Scientist: The target is a peptidase S26 domain-containing protein from Piroplasmida. Its sequence is: MSGGRHSRAKELAWSLLYTLCTVHVVTNYVVDVTMTQGPSMTPTIDERYAVALYVRPHLLRALRSRSPTLYREGDVVIGISPTNASRRICKRVRATEFERHGGRIVPRGHVWLEGDNKANSLDSRYYGAVSSHILLGRVFLILSPNQGVRFV

The starting minibinder is: MPEGELILFPAHIEVRVKPELKERVVDIAKEFFKSRGTRYHIIPLKVGVQIFADSLEDAEELAKILKKEFGDDAEVEF

This is the structural model for those sequences.
Amino acid sequence: MSGGRHSRAKELAWSLLYTLCTVHVVTNYVVDVTMTQGPSMTPTIDERYAVALYVRPHLLRALRSRSPTLYREGDVVIGISPTNASRRICKRVRATEFERHGGRIVPRGHVWLEGDNKANSLDSRYYGAVSSHILLGRVFLILSPNQGVRFV
Amino acid sequence: MPEGELILFPAHIEVRVKPELKERVVDIAKEFFKSRGTRYHIIPLKVGVQIFADSLEDAEELAKILKKEFGDDAEVEF
């Protein structure tokens, strides 16, 4: 009687541990989600709350093993804001390392980011190219109330 | 302003407001920071204003002033 409950409790504890470890590995190395809001990526991403699913850098590198750069022009990315480290940004890559953009050459290991809604976006036009190390991954799916499911 | 200097400001306020109110937000921010002697930089966008300042205290107080002045007409994030 008592041993059966301890065995079942140990099984539930291990199942919870495996589940938590699996989620941790997936969100760090494979894919993750984040909420987005704001006008900078309109109309690609609605300015109201949306959910973005993004590929983490580890998996992205594996998918792009033959590419000289991890990120490419046209990618929609999630990153840490260069002007406020407690916030995240969602912008489009317009240039990668050694490419010319806006009269400047993007440094090694950097990307040039711009919002799709150029009139309402604080982006690399104001703070310059950013280190690709601040990027959390590449968005591939957007879920929003008004736009439904959108592949990016 | 050089791009690198923008990142050096410790305080960043984002104000989302209708275009017709933008000039009032800028004027209030300029008067406030000038009265405090705080170094600042303001970037007006089409719908909203990005405000950078050298003092977290001054920026926090300005954010409160803007929330009080504009109420529901502005979304202020600090």

Where does it sit?

Colleague: Against the target's Pro82, Thr83, Arg87 and Arg104, and a loop and helix spanning Ala119 to Gly128. The binder has 78 residues, so higher numbers always belong to the target. All structures and binding outcomes here are computed predictions, not assay measurements.

Scientist: In the binder's first helix, Glu3 forms a salt bridge with Arg104 and touches Tyr126, Tyr127 and Gly128, while Ile7 rests against Pro82 and Tyr127. What do E3A and I7A do?

Colleague: Together they are predicted to diminish binding, and no reliable pose emerges. Alanine probably leaves too little contact surface, though either replacement could be responsible. The start remains the running best.

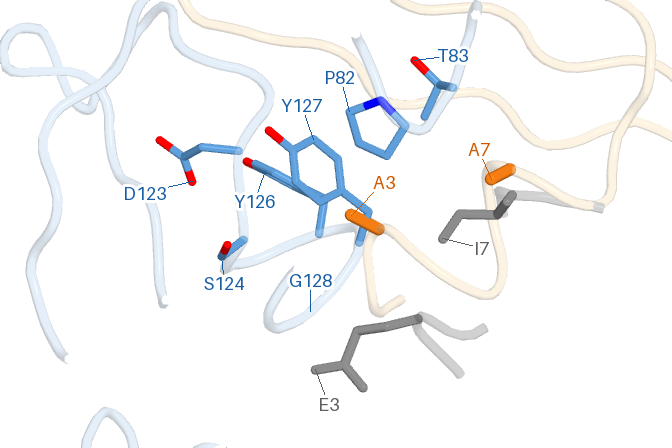
E3A and I7A overlaid on the earlier pose near Pro82 and Tyr127, with old side chains gray, new ones orange and target residues blue. Throughout, dashed lines are the polar contacts of just the one model drawn; the discussion ignores those that don't recur across predictions.

Scientist: The binder's Glu75, in strand four, grazes the target's Gln37. What about E75Q?

Colleague: Predicted binding is essentially unchanged, so it is not kept. Gln75 has no lasting contact, suggesting a peripheral position. The binder's Glu14 also loses its salt bridge to Arg87.

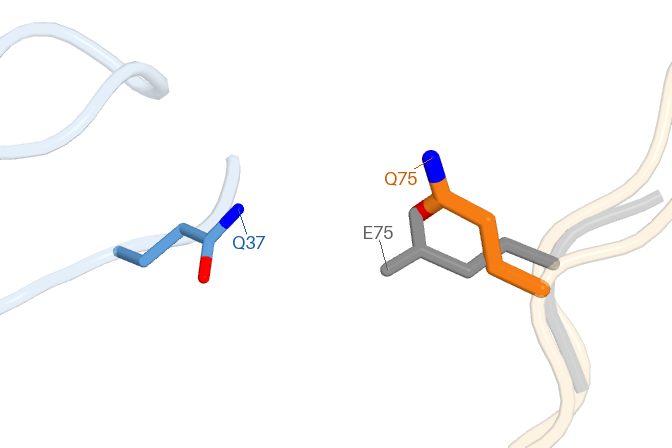
E75Q beside the target's Gln37.

Scientist: And I7L, where isoleucine meets Pro82 and Tyr127?

Colleague: That is expected to enhance affinity, and becomes the running best. Leu7 keeps both partners and adds Thr83, while the binder's Lys46 gains a backbone hydrogen bond to Asn120. Leucine branches farther from the backbone, which may suit this patch better.

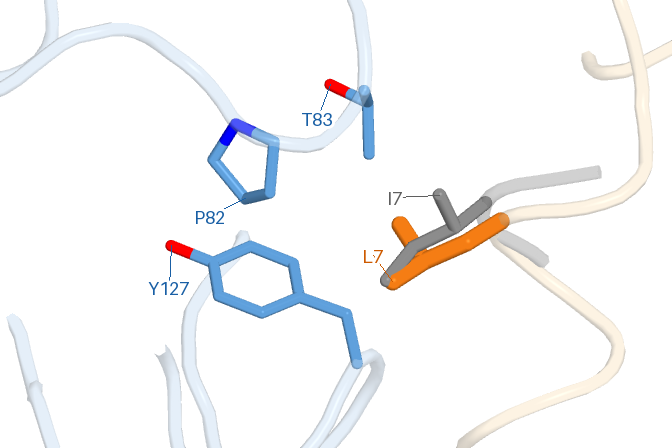
I7L with Pro82, Thr83 and Tyr127.

Scientist: Glu3 now pairs with Arg104 and touches Tyr127 and Gly128. How does E3P fare?

Colleague: It is predicted to boost binding and is carried forward. Pro3 gives up the salt bridge but lies against Arg104 and Tyr127. Proline often suits a helix's first turn, so it may steady this end.

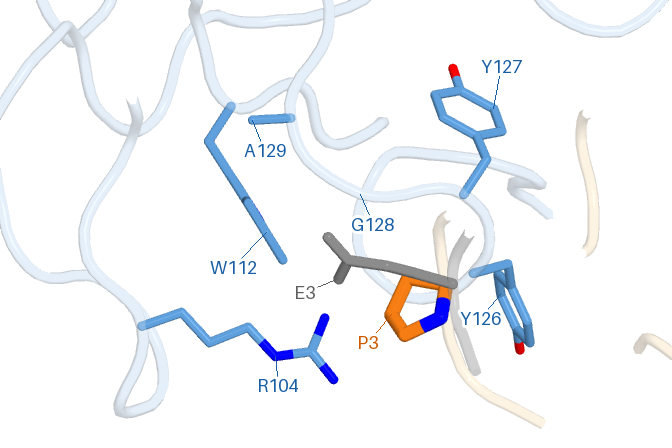
E3P near Arg104, Tyr127 and Gly128.

Scientist: The binder's loop residue Leu45 touches Asn120 and Tyr126, and Gln50, in strand three, touches Leu122. What of L45Y with Q50I?

Colleague: Expected affinity is sharply reduced, so both are dropped. The binder cannot be placed with confidence. Tyrosine may crowd the loop, but its effect cannot be separated from isoleucine's.

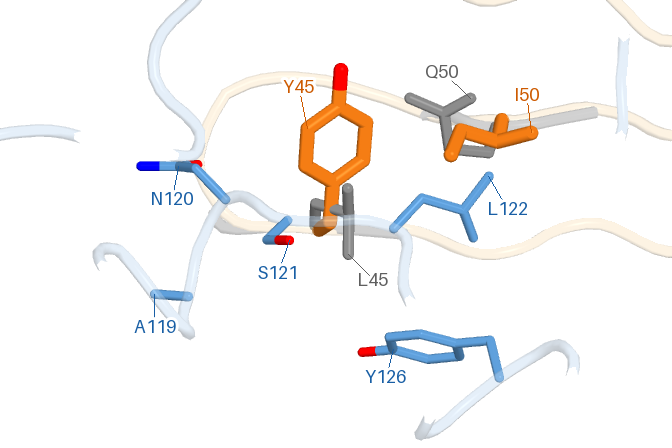
L45Y and Q50I overlaid on the earlier pose near Asn120, Leu122 and Tyr126.

Scientist: In that loop, Val47 hydrogen-bonds to Asn120 through its backbone, while Glu77, in strand four, forms a salt bridge with Arg87. What about V47S with E77D?

Colleague: This variant is predicted to boost binding and becomes the running best. Ser47 keeps the backbone bond and adds a side-chain bond to Asn120, while Asp77 makes a backbone hydrogen bond to Arg87. The new hydroxyl may help, though neither replacement is isolated.

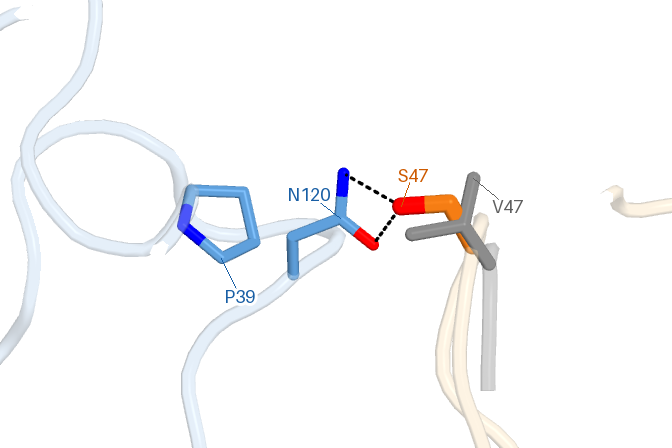
V47S with the target's Pro39 and Asn120.

Scientist: Then S47Q, replacing that hydroxyl bonded to Asn120?

Colleague: Expected affinity holds level, and serine stays. Gln47 retains the backbone bond and leans on Asn120, so the hydroxyl's bond appears replaceable.

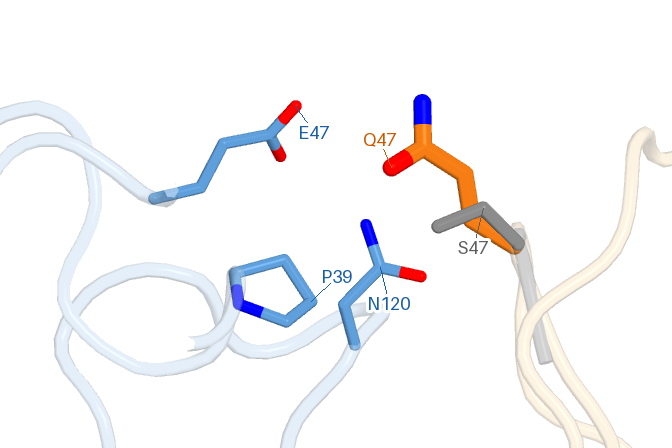
S47Q with the target's Pro39, Glu47 and Asn120.

Scientist: What about A11I, I43A and D77E? In strand one, Ala11 has no steady partner. Ile43, in strand two, contacts Tyr126, and Asp77 bonds to Arg87.

Colleague: They are predicted to diminish binding greatly and are discarded. No dependable pose results. Lost packing against Tyr126 is one plausible cause among the three changes.

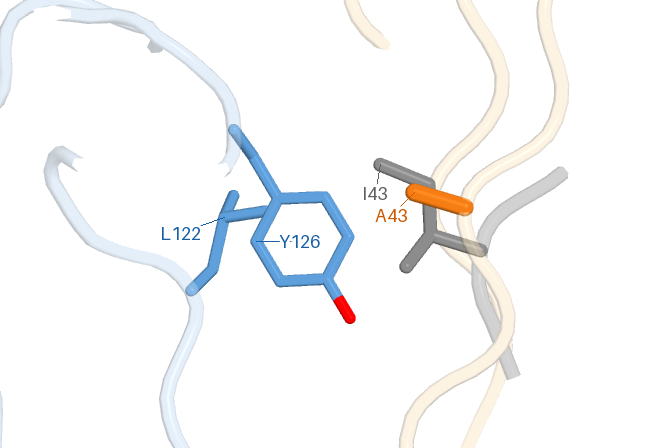
I43A near Leu122 and Tyr126.

Scientist: And I43Q alone, at that same contact with Tyr126?

Colleague: It is expected to reduce affinity steeply, so isoleucine stays. Gln43 still touches Tyr126, but a polar amide is probably a poor substitute for hydrocarbon against this ring.

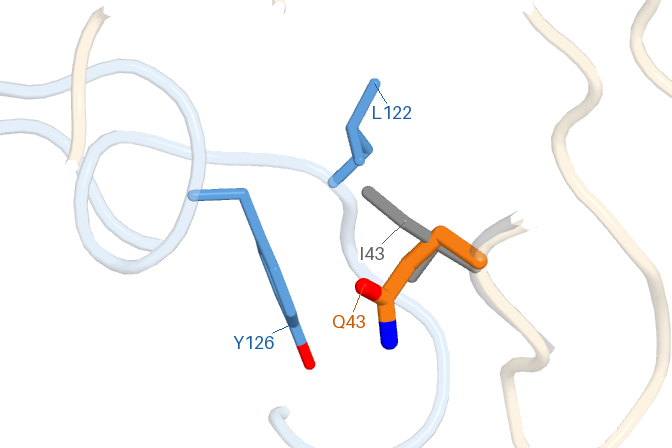
I43Q beside Leu122 and Tyr126.

Scientist: Leu45 now touches Asn120, Ser121 and Tyr126. Lys46 makes backbone bonds to Ala119 and Asn120, and Glu75 skims the target's Gln37. How do L45R, K46N and E75S fare?

Colleague: Predicted binding is greatly diminished, and none is kept. There is no trustworthy pose to explain it, though putting a charge in leucine's packed position could be costly.

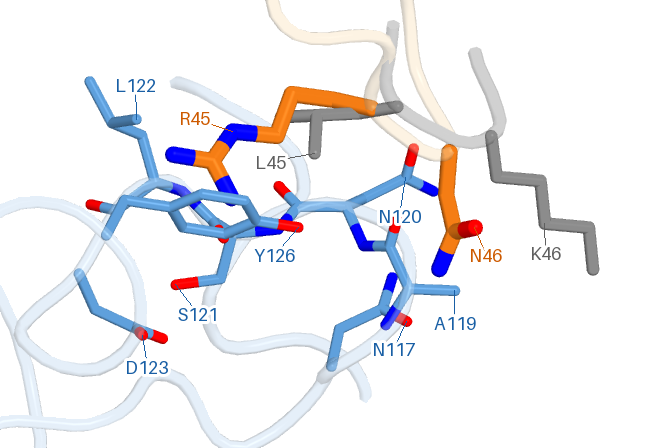
L45R and K46N overlaid on the earlier pose near Ala119, Asn120 and Tyr126.

Scientist: In the binder's third strand, Gln50 meets Leu122 and Phe52 meets Thr83. What happens with Q50F and F52E?

Colleague: The pair is expected to reduce affinity severely and is set aside. Its placement is uncertain. Added bulk at 50, or a charge replacing the ring at 52, might be responsible.

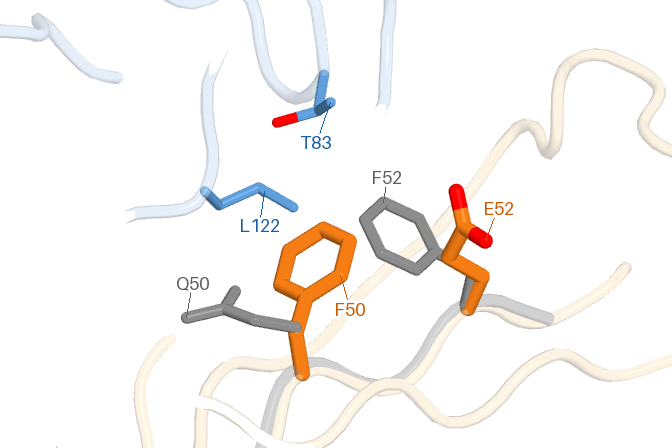
Q50F and F52E overlaid on the earlier pose near Thr83 and Leu122.

Scientist: And R24K, K46E and G48S? Arg24, in helix two, has no steady contact, Lys46 holds Ala119 and Asn120 through its backbone, and Gly48, in strand three, brushes Asn120.

Colleague: These are predicted to boost binding, and all enter the running best. Glu46 keeps lysine's contacts and adds a hydrogen bond to Asn120, while Lys24 and Ser48 have no stable partners. The added bond may contribute, but the gain belongs to the combination.

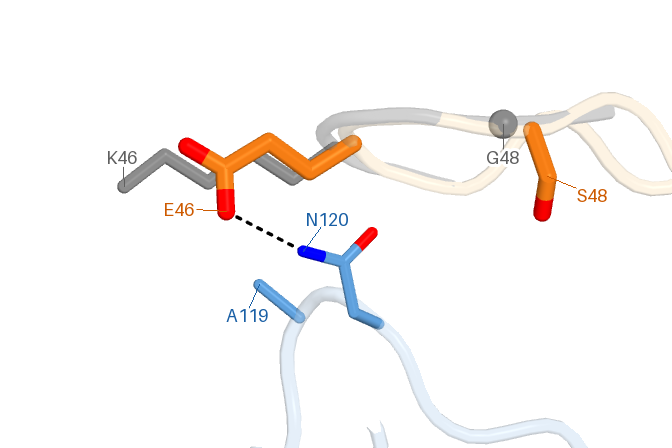
K46E and G48S with Ala119 and Asn120.

Scientist: What of P2S, Q50H and V76I? Of those binder residues, only Gln50 has a steady contact, with Leu122.

Colleague: Expected affinity is about the same, so the running best stands. His50 still meets Leu122, which Ile43 now touches too, while Ser2 and Ile76 remain unengaged. Histidine seems an adequate stand-in.

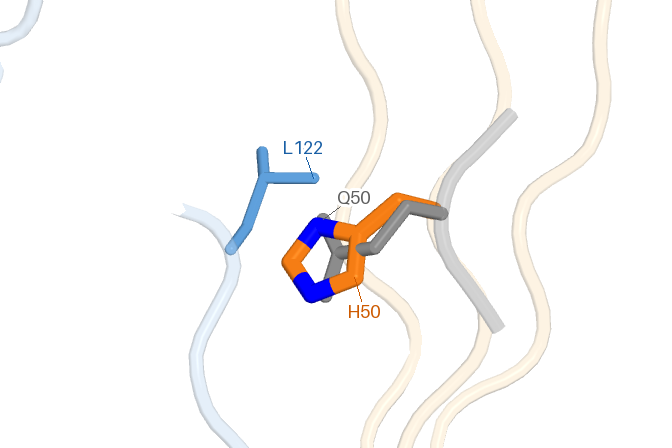
Q50H beside Leu122.

Scientist: Glu23, in the binder's second helix, has no regular target contact. Does E23K matter?

Colleague: Predicted binding barely moves, and it is not retained. Lys23 also lacks a partner, probably explaining why reversing the charge is tolerated.

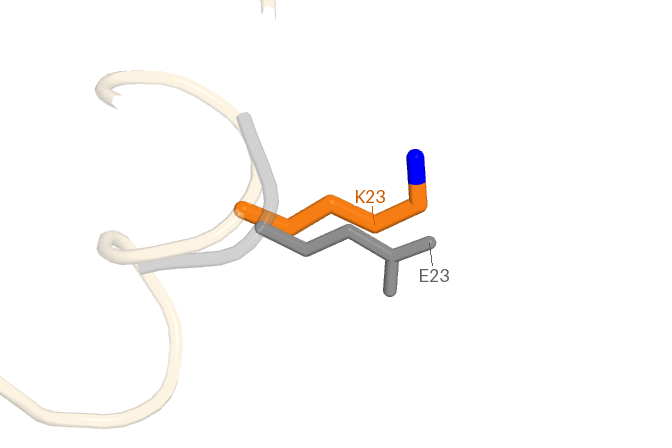
E23K, with no target residue close enough to draw.

Scientist: Glu46 bonds to Ala119 through its backbone, and to Asn120 through backbone and side chain. What about E46R?

Colleague: Affinity is expected to stay similar, and glutamate remains. Arg46 loses the side-chain bond but preserves the backbone bonds, suggesting that these matter more than charge or the extra bond.

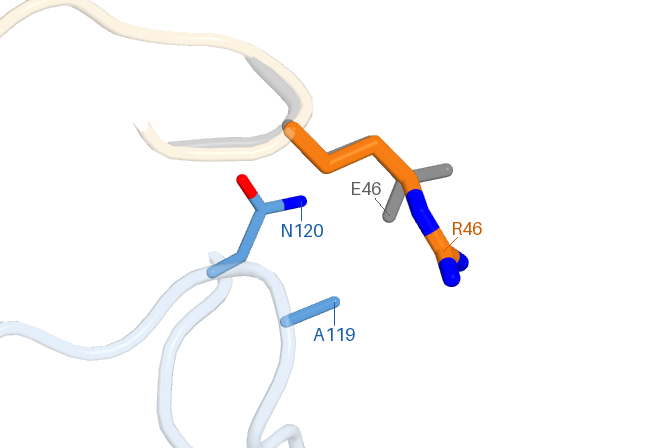
E46R with Ala119 and Asn120.

Scientist: Leu7 lies against Pro82, Thr83 and Tyr127, and Leu45 against Asn120, Ser121, Leu122 and Tyr126. What do L7F and L45S do?

Colleague: They are predicted to diminish binding heavily, so both leucines stay. No convincing pose emerges. Phenylalanine may be too large, serine too small and polar, or both.

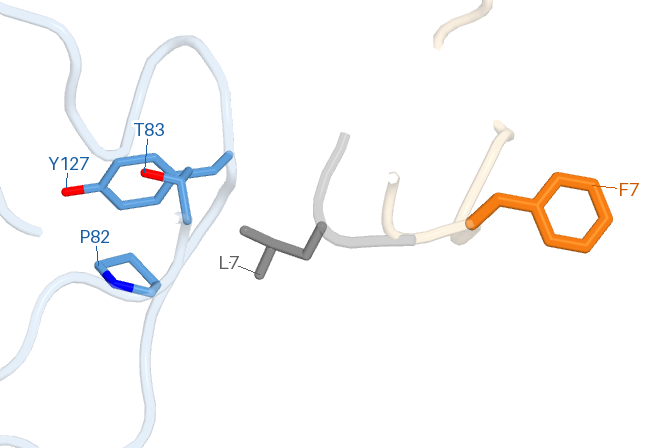
L7F overlaid on the earlier pose near Pro82, Thr83 and Tyr127.

Scientist: And L7R with E14W, changing that same leucine and the strand-one glutamate paired with Arg87?

Colleague: Expected affinity is greatly reduced, and neither is adopted. Arg7 touches Pro82 and Tyr127 and hydrogen-bonds to the backbones of Tyr127 and Ala129, but loses Thr83. Trp14 only grazes Arg87. The new bonds apparently cannot offset the altered packing and lost salt bridge.

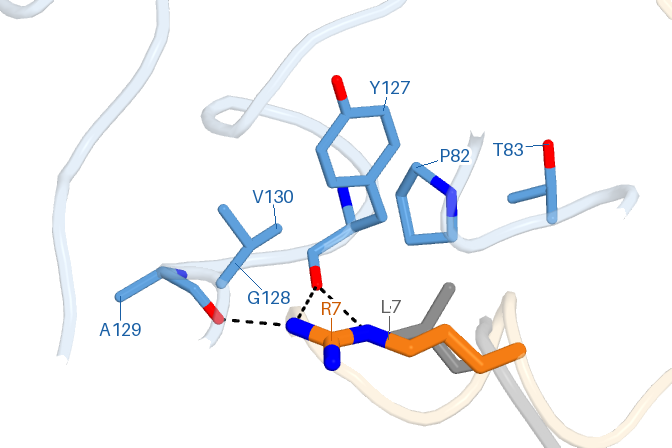
L7R near Pro82, Thr83, Tyr127 and Ala129.

Scientist: What about I43F, where isoleucine rests on Tyr126?

Colleague: It is predicted to diminish binding drastically and is rejected. The pose is unresolved, but since glutamine also fares badly here, both shape and hydrophobicity probably count.

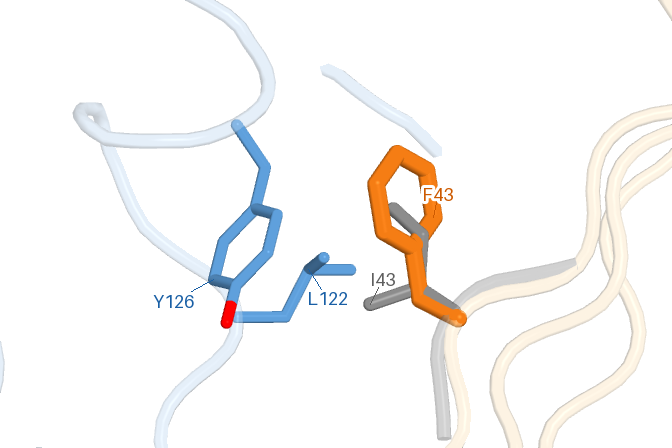
I43F overlaid on the earlier pose near Leu122 and Tyr126.

Scientist: Which design is best overall?

Colleague: The one carrying E3P, I7L, R24K, K46E, V47S, G48S and E77D. Together they are expected to enhance affinity greatly over the start, with a confidently modelled interface. Its sequence is: MPPGELLLFPAHIEVRVKPELKEKVVDIAKEFFKSRGTRYHIIPLESSVQIFADSLEDAEELAKILKKEFGDDAEVDF

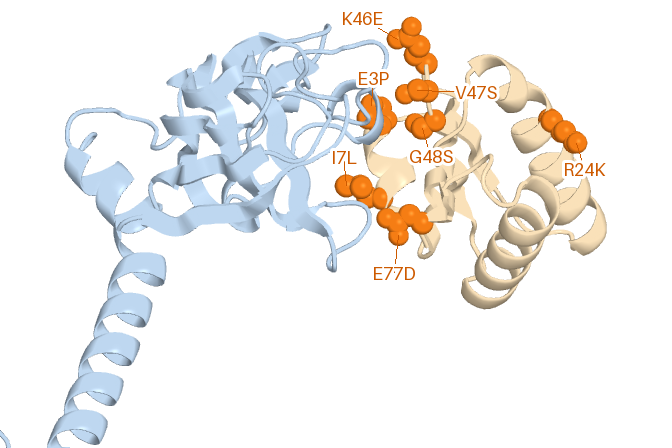
The whole final complex, with the target pale blue, the binder pale orange and side chains differing from the start as orange spheres.

Scientist: So what does this target want from a binder?

Colleague: The predictions favor medium-sized aliphatic side chains around its tyrosines: the binder's Leu6 against both, Leu7 against Tyr127, and Ile43 and Leu45 against Tyr126, with Pro3 beside Arg104. They also favor a loop whose backbone at 46 and 47 bonds to Ala119 and Asn120, with some freedom in the side chains.

In the best model, the binder's His12 and Phe52 meet Thr83, Gln50 meets Leu122, and the acidic Glu14 and Asp77 pair with Arg87, though their separate contributions are unknown.

The clearest things to avoid are polar or aromatic replacements at 43. Shrinking, enlarging or charging positions 7 and 45 also looks unfavorable, although that evidence comes only from combined replacements.